Q: What surface does this 81-residue minibinder cover on its target, a response regulatory domain-containing protein?

The target is: MRILVVDDDPLAGELVGAVLEDAGHDIVLAGNAMEALDALEAPDGKIPDLIISDMHMPVVSGIDLFRTLRDQNLDIPFLLLTGDDPAGLWAEEPRLTGCLMKDAALEDVLPQAVADLPNR

The starting binder is: PTLADRLEQAGWDYMLREIRAIHDGAVRDAEEALGGSEDPELVAAAEEVVGQTLRAAIVVYRRQFRAYRRSLPPLRRAEQQ

Backbone model:
Amino acid sequence: MRILVVDDDPLAGELVGAVLEDAGHDIVLAGNAMEALDALEAPDGKIPDLIISDMHMPVVSGIDLFRTLRDQNLDIPFLLLTGDDPAGLWAEEPRLTGCLMKDAALEDVLPQAVADLPNR
Amino acid sequence: PTLADRLEQAGWDYMLREIRAIHDGAVRDAEEALGGSEDPELVAAAEEVVGQTLRAAIVVYRRQFRAYRRSLPPLRRAEQQ
Repeated sequence: MRILVVDDDPLAGELVGAVLEDAGHDIVLAGNAMEALDALEAPDGKIPDLIISDMHMPVVSGIDLFRTLRDQNLDIPFLLLTGDDPAGLWAEEPRLTGCLMKDAALEDVLPQAVADLPNR
Repeated sequence: PTLADRLEQAGWDYMLREIRAIHDGAVRDAEEALGGSEDPELVAAAEEVVGQTLRAAIVVYRRQFRAYRRSLPPLRRAEQQ
């Protein structure tokens, strides 16, 4: 699976990416929502099968990015990572594919959540 | 939050803190080696060294953290009982 990982902390992005690469996925990193949008608009770029974005990013948050993509009719599955109240955040935007806690359980939870995605 | 939730968050924070310290040290060393040079070839080489150091740190601390998480199942079982 080709996965776009969006996180303004490059160390967190690399860590999430490493977890998913070990699970056999191809990872592209973006350091903010604008880089993510640029990657999606590349004429020769492959469209990712999944977007995983941190919630708390400056200027354009993960939820803002999600809503921007849906406004453009891009229906790519979208998982949101947050350090605070993922259930509440998912209730606020139920169109998200999922919302996960950004904690050490991601080592196990994130590869499983990706494997459990519908419509692979 | 449960005790298990706090331990998982502490483990994440620990990994990132240690990886960041190694990365920041590598950045400082690269900046000293460049000595203010903006030569693209030297800058690219310095960035490659920093990137390799970061990837190595990620491998080390993920391995340590997997060992740390294996010690957590007794605490989770106790909370469920």

A: Its two helices cover a hydrophobic patch around the target's Leu11, Leu15 and Ala104, bordered by acidic Asp9, Glu14, Asp22, Glu107 and Asp108. All structures and binding effects here are computed estimates that experiments would have to confirm.

Q: Each round makes swaps in the current lead, the best binder so far. What is the expected outcome of valine in place of Arg62 and lysine in place of Arg76?

A: Probably diminished binding. Arg62, on the second helix, lies against the target's Leu15, Ala18 and Val19 and forms salt bridges with its Asp22 and Glu107. Short, uncharged valine presumably cannot do both jobs, though the variant has no reliable modelled position. Arg76 has no steady contact to lose.

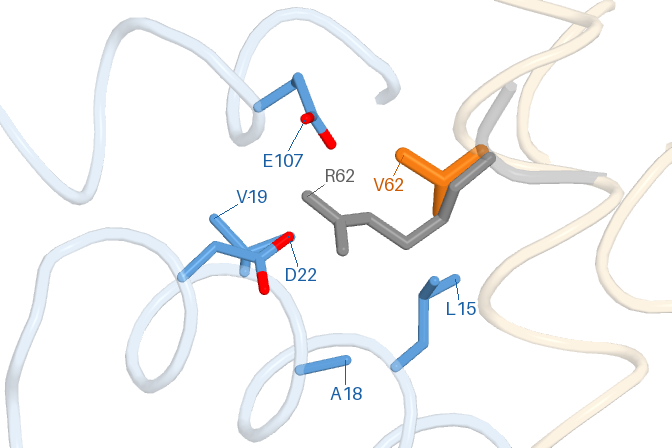
Valine in place of Arg62, overlaid on the earlier pose, with the old side chain gray, the new one orange, and target Leu15, Ala18, Val19, Asp22 and Glu107 blue. The close-ups each come from a single predicted structure, whose polar contacts are dashed; the text goes by what most predictions agree on, which may be fewer bonds.

Q: Could proline in place of Arg20, lysine in place of Leu54 and methionine in place of Phe65 boost affinity?

A: No, they likely reduce it. Arg20 pairs with target Asp9, both it and Leu54 touch target Leu11, and Phe65 has no regular partner. The new contacts are uncertain, but proline removes a charge and may distort the first helix, while lysine puts a charge beside a hydrophobic spot.

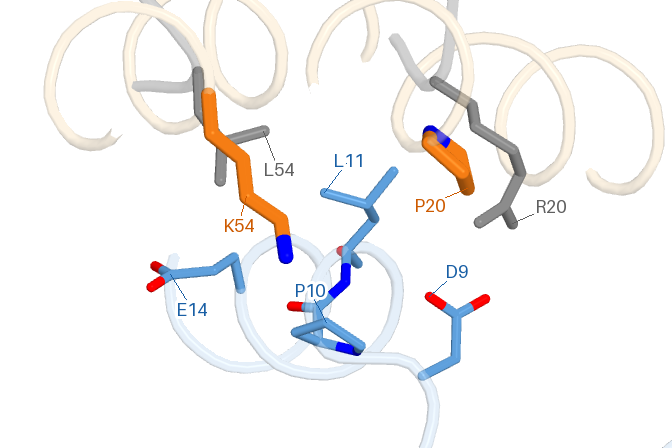
Lysine in place of Leu54 and proline in place of Arg20, overlaid near target Asp9, Leu11 and Glu14.

Q: Are arginine in place of Glu8, lysine in place of Trp12 and serine in place of Leu54 likely to harm binding?

A: Yes, likely harmful. On the first helix, Glu8 hydrogen-bonds to the target backbone at Ala104 and Ala105, and Trp12 spans target Leu15 and the stretch around Asp103. No dependable complex emerges, perhaps because lysine and serine give up so much hydrophobic surface.

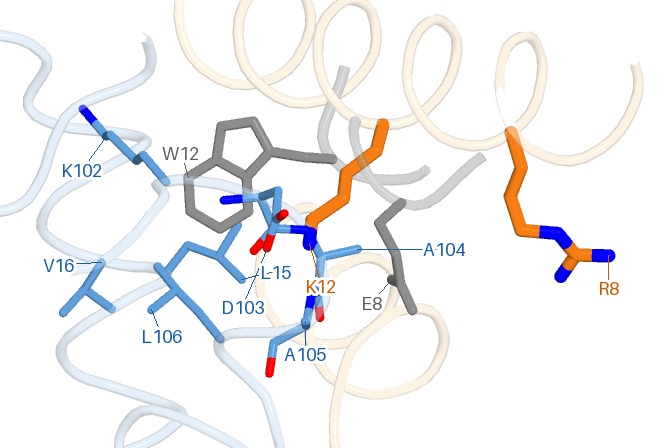
Lysine in place of Trp12 and arginine in place of Glu8, overlaid near target Leu15, Asp103, Ala104 and Ala105.

Q: With tyrosine in place of Gly11, aspartate in place of Phe65 and glutamine in place of Arg69, is binding tighter?

A: No, it is predicted to be weaker. Gly11 grazes target Ala104, and Arg69 forms a salt bridge with target Asp108. The variant's placement is unclear, but glutamine cannot keep that charge pairing, tyrosine may crowd the interface, and aspartate may repel the acidic surface.

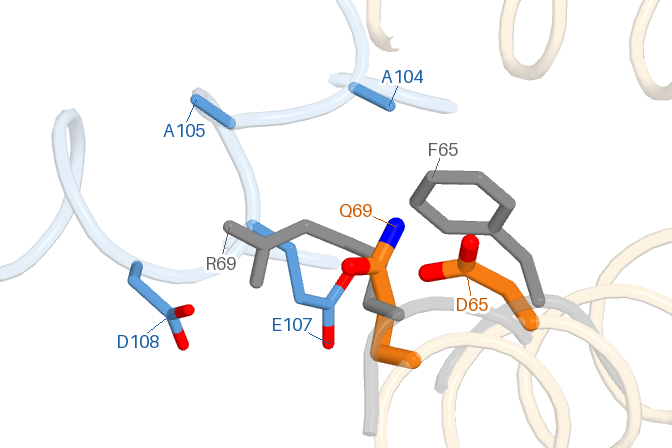
Glutamine in place of Arg69 and aspartate in place of Phe65, overlaid near target Ala104, Glu107 and Asp108.

Q: Say whether methionine in place of Leu54, with aspartate in place of Phe65, hurts or helps.

A: It hurts, by prediction, so the starting design remains the current lead. Leu54 rests on target Leu11 and Glu14, and its replacement's contacts are unresolved. Flexible methionine might fit less snugly, or trading an aromatic ring for an acid might unsettle the binder.

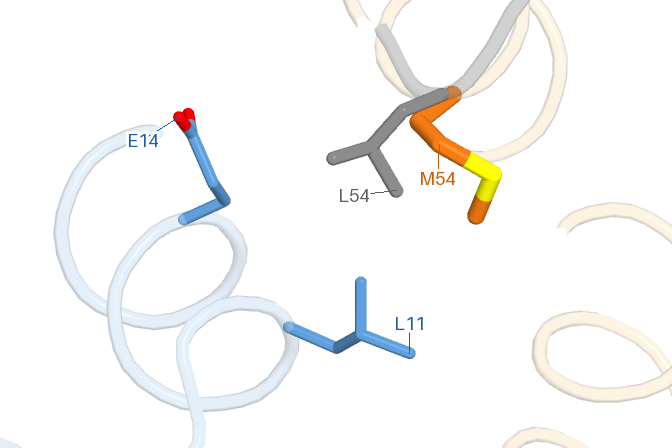
Methionine in place of Leu54, overlaid near target Leu11 and Glu14.

Q: What should come of phenylalanine in place of Met15, isoleucine in place of Thr53 and lysine in place of Arg55?

A: Probably greatly improved binding, and this becomes the current lead. Lys55 settles against target Glu14, where Arg55 has no lasting contact. Phe15 gives up methionine's contact with target Leu15, and position 53 stays off the interface.

Elsewhere, Glu8 loses its hydrogen bonds while Gln9 gains one to the backbone of target Ala104. Ile19 meets target Leu11, and His23 reaches target Pro10. The binder seems to reseat itself, though no single swap can take the credit.

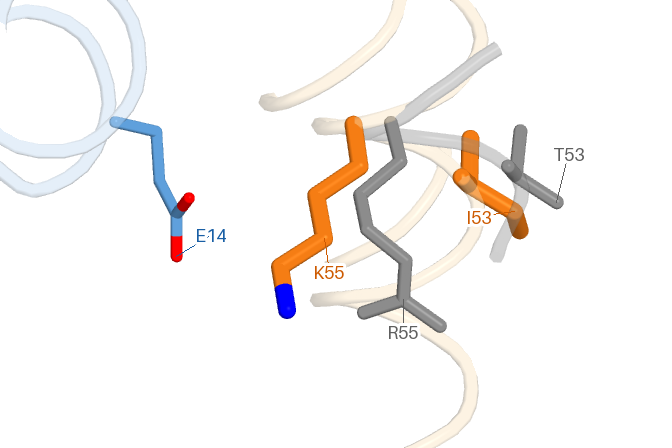
Lysine in place of Arg55 and isoleucine in place of Thr53, with target Glu14.

Q: Could lysine in place of Trp12, tyrosine in place of Leu16 and lysine in place of Arg62 strengthen binding?

A: No, they likely reduce it sharply. In the current lead, Trp12 covers target Leu15, Asp103 and Ala104, Arg62 bridges target Asp22 and Glu107, and Leu16 only skims the surface. Losing the broad tryptophan ring is a plausible cause, though there is no trustworthy arrangement to inspect.

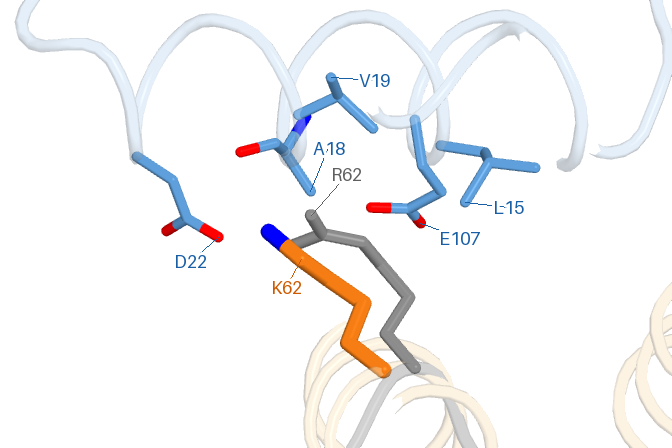
Lysine in place of Arg62, overlaid near target Leu15, Asp22 and Glu107.

Q: Would histidine in place of both Arg20 and Leu54 be harmful?

A: Yes, likely very harmful. Histidine is shorter than arginine and mostly neutral, so it probably forfeits the salt bridge to target Asp9. It is also a polar substitute for leucine against target Pro10, Leu11 and Glu14. Where either ring ends up is uncertain.

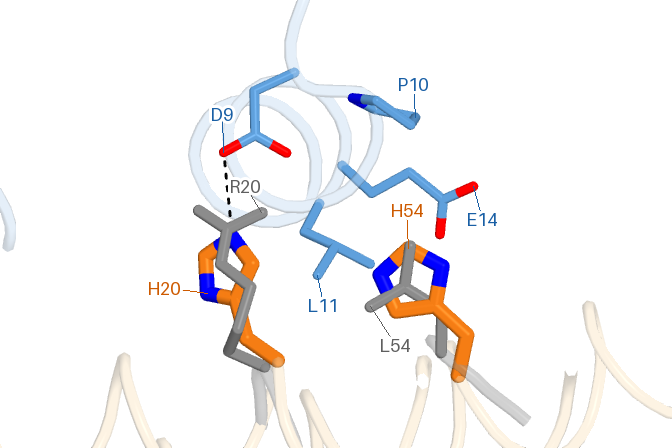
Histidine in place of Leu54 and Arg20, with target Asp9, Pro10, Leu11 and Glu14.

Q: Does a variant with leucine in place of Lys55, aspartate in place of Arg62 and alanine in place of Arg66 bind more tightly?

A: No, modelled binding is far weaker, with no settled position. The swaps strip positive charges from beside target Glu14, Asp22 and Glu107. Asp62 would also face the very acids that arginine pairs with, suggesting repulsion.

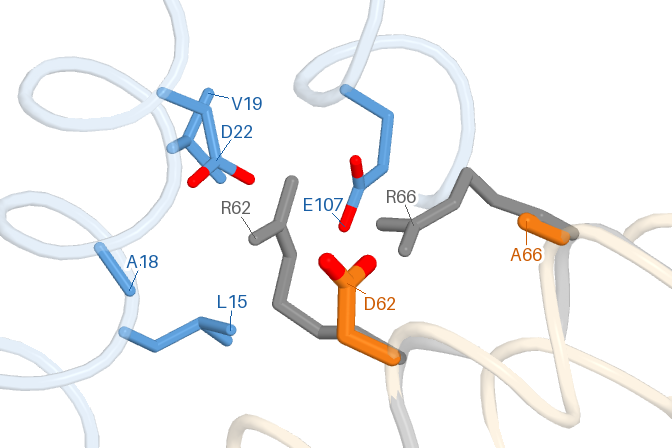
Aspartate in place of Arg62 and alanine in place of Arg66, overlaid near target Asp22 and Glu107.

Q: Do tyrosine in place of Leu16, glutamine in place of Glu18 and arginine in place of Pro73 hurt or help?

A: Neither, in the predictions, so they are not kept. Tyr16 leans on target Leu11 and Leu15, which leucine only brushes, and the other positions stay out of steady contact. A larger ring seems tolerated here without evident benefit.

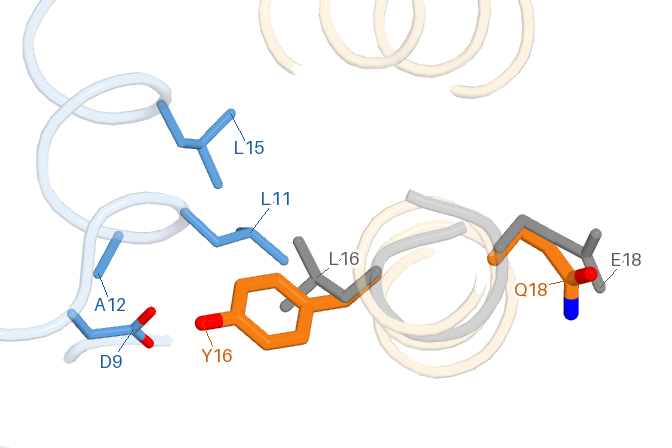
Tyrosine in place of Leu16 and glutamine in place of Glu18, with target Leu11 and Leu15.

Q: What is expected from arginine in place of both Gly51 and Pro73?

A: Probably improved binding, and both enter the current lead. Arg51 forms a salt bridge with target Glu14, where glycine has no side chain to offer. That seems the likelier cause, since Arg73 finds no partner and also appears in the previous, neutral round.

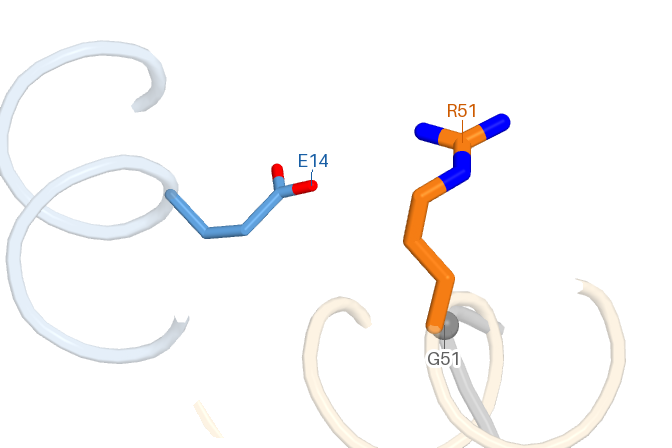
Arginine in place of Gly51, with target Glu14.

Q: Could serine in place of Thr2, alanine in place of Glu8 and methionine in place of Phe15 raise affinity?

A: Yes, they likely raise it, and all are carried forward. Met15 regains its contact with target Leu15, while Ser2, in a loop, stays uninvolved. Ala8 touches target Ala104 more lightly than glutamate but removes a negative charge near an acidic region, which may help. Arg66 also gains a salt bridge to target Asp22 and rests against target Glu107.

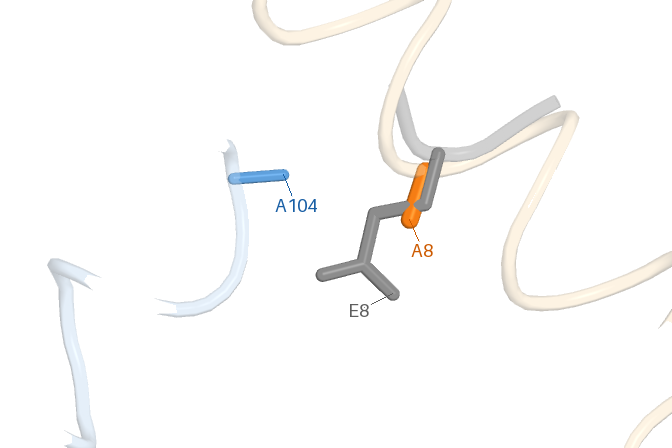
Alanine in place of Glu8, with target Ala104.

Q: Are asparagine in place of Trp12 and tryptophan in place of Arg62 likely to do harm?

A: Yes, likely severe harm, and the binder cannot be placed with confidence. Small, polar asparagine would cover little of target Leu15 and Ala104. Tryptophan at 62 brings bulk without the charge that suits target Asp22 and Glu107.

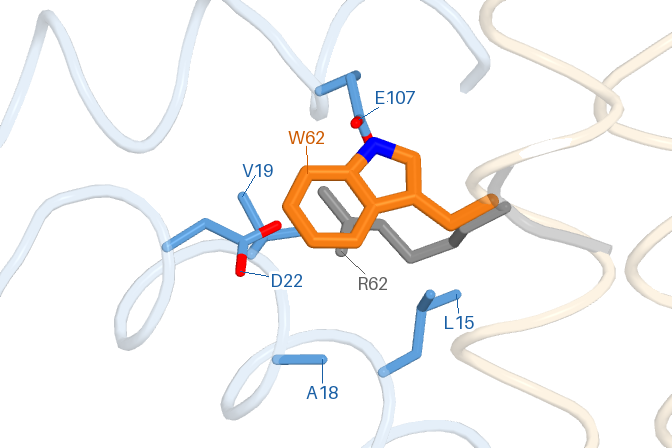
Tryptophan in place of Arg62, overlaid near target Leu15, Asp22 and Glu107.

Q: Is binding tighter with glutamate in place of Ala8, valine in place of Glu38 and proline in place of Val59?

A: No, it is computed to be weaker. Position 8 still grazes target Ala104, and the other two have no stable contacts, yet Arg66 loses the interactions it recently gained. Proline may bend the second helix, or the restored acid may be unwelcome.

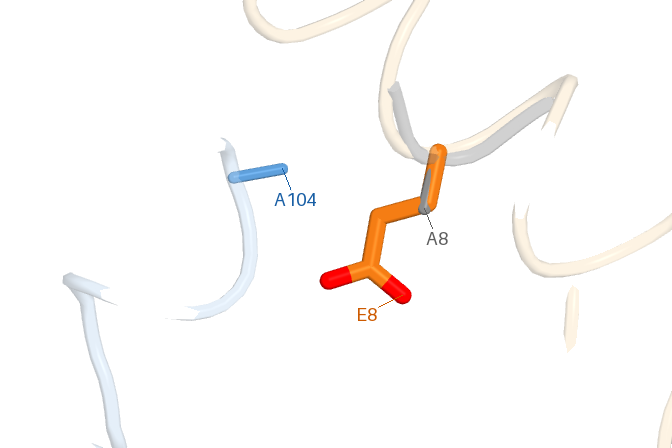
Glutamate in place of Ala8, with target Ala104.

Q: Say whether alanine in place of Glu32, arginine in place of Lys55 and leucine in place of Glu79 hurt or help.

A: Neither, as modelled, and the current lead stands. Arg55 keeps lysine's contact with target Glu14 and adds a salt bridge, while positions 32 and 79 stay off the interface. An extra charge pair need not mean an overall gain.

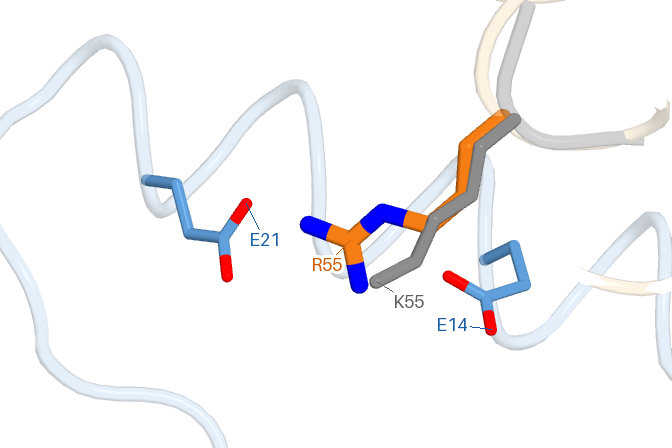
Arginine in place of Lys55, with target Glu14 and Glu21.

Q: What is the likely outcome of arginine in place of Ala8, glutamate in place of Met15 and phenylalanine in place of Leu54?

A: Probably much diminished binding, with no clear docking arrangement. Glutamate would set a charge against target Leu15, where methionine is a hydrophobic match. Phenylalanine may be too bulky for leucine's seat by target Pro10 and Leu11. Arginine's share cannot be separated out.

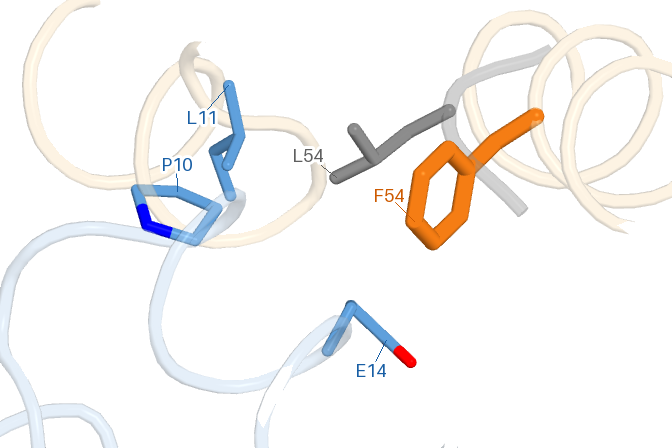
Phenylalanine in place of Leu54, overlaid near target Pro10, Leu11 and Glu14.

Q: Could tyrosine in place of Ile58 and leucine in place of Arg66 boost binding?

A: No, they likely reduce it greatly. Ile58 fits against target Glu14 and Leu15, and Arg66 pairs with target Asp22 and Glu107. The new geometry is doubtful, but tyrosine may overfill its space, and leucine cannot form salt bridges.

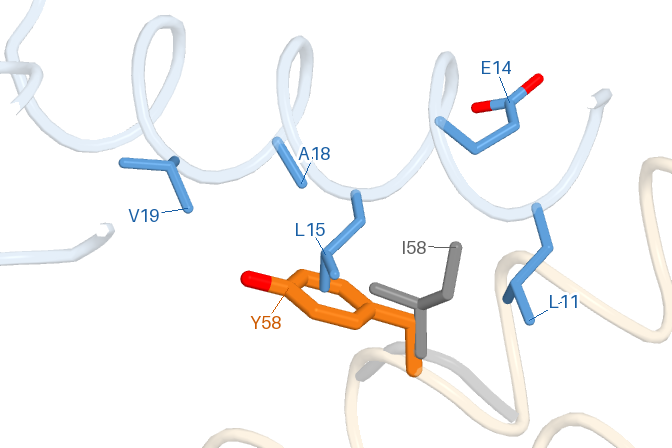
Tyrosine in place of Ile58, with target Glu14, Leu15 and Ala18.

Q: Would lysine in place of Gln9, glutamine in place of Arg28 and arginine in place of Lys55 damage binding?

A: Yes, likely by a large margin, leaving no convincing complex. Arg28 has no regular target contact, and Arg55 appears in an earlier neutral round. Suspicion therefore falls on replacing Gln9, which hydrogen-bonds to the backbone of target Ala104.

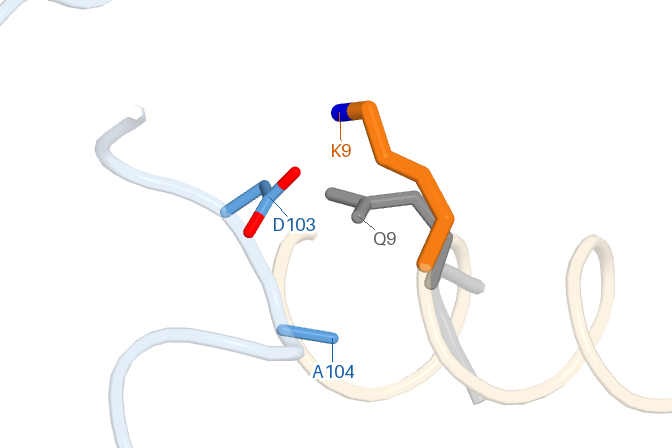
Lysine in place of Gln9, overlaid near target Asp103 and Ala104.

Q: With serine in place of Gln9, valine in place of Ile58 and lysine in place of Arg62, does the variant bind more tightly than the current lead?

A: No, predicted binding is weaker. Val58 and Lys62 keep their predecessors' partners, salt bridges included, but the shorter Ser9 loses the hydrogen bond to target Ala104. Other contacts shift: Trp12 and Phe65 gain target Leu106 and Ala104 respectively, while His23 and Lys55 release target Pro10 and Glu14. The missing hydrogen bond may matter, but it is not isolated.

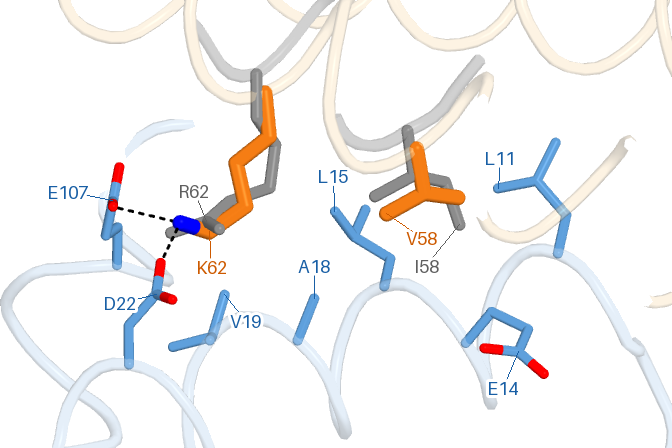
Lysine in place of Arg62 and valine in place of Ile58, with target Glu14, Leu15, Asp22 and Glu107.

Q: Which design is best overall?

A: The one from the twelfth round, predicted to bind far better than the start, with a confidently modelled interface. It carries Ser2, Ala8, Arg51, Ile53, Lys55 and Arg73, with Met15 restored.

Its sequence is: PSLADRLAQAGWDYMLREIRAIHDGAVRDAEEALGGSEDPELVAAAEEVVRQILKAAIVVYRRQFRAYRRSLRPLRRAEQQ

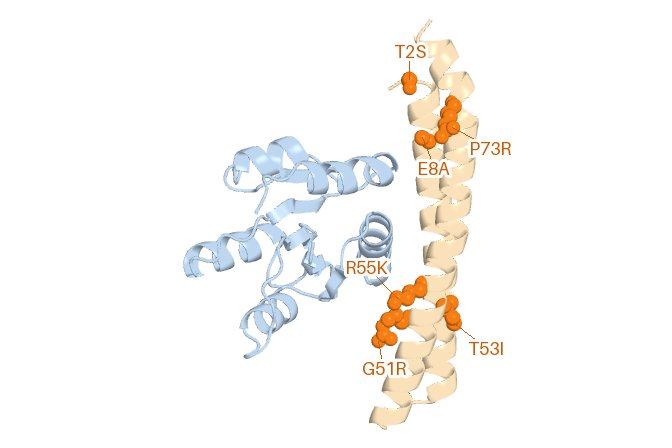
The final complex, with the target pale blue, the binder pale orange and side chains that differ from the start as orange spheres.

Q: What does this target want from a binder?

A: The predictions favor a hydrophobic center edged with positive charge, though grouped swaps make each position's role an inference. On the first helix, that means a broad ring at Trp12 and hydrophobic Met15 over target Leu15, Gln9 reaching the backbone of target Ala104, and Arg20 pairing with target Asp9.

On the second, they favor aliphatic Leu54 and Ile58 against the target's leucines, and long, positive Arg62, Arg66 and Arg69 facing its Asp22, Glu107 and Asp108. Lys55 and Arg51 suit the area around target Glu14, although Arg51's salt bridge is not among the final modelled contacts.

They argue against charged or polar replacements in the hydrophobic center, rings at 54 or 58, new prolines within the helices, and removing or reversing the charges that face the acidic rim.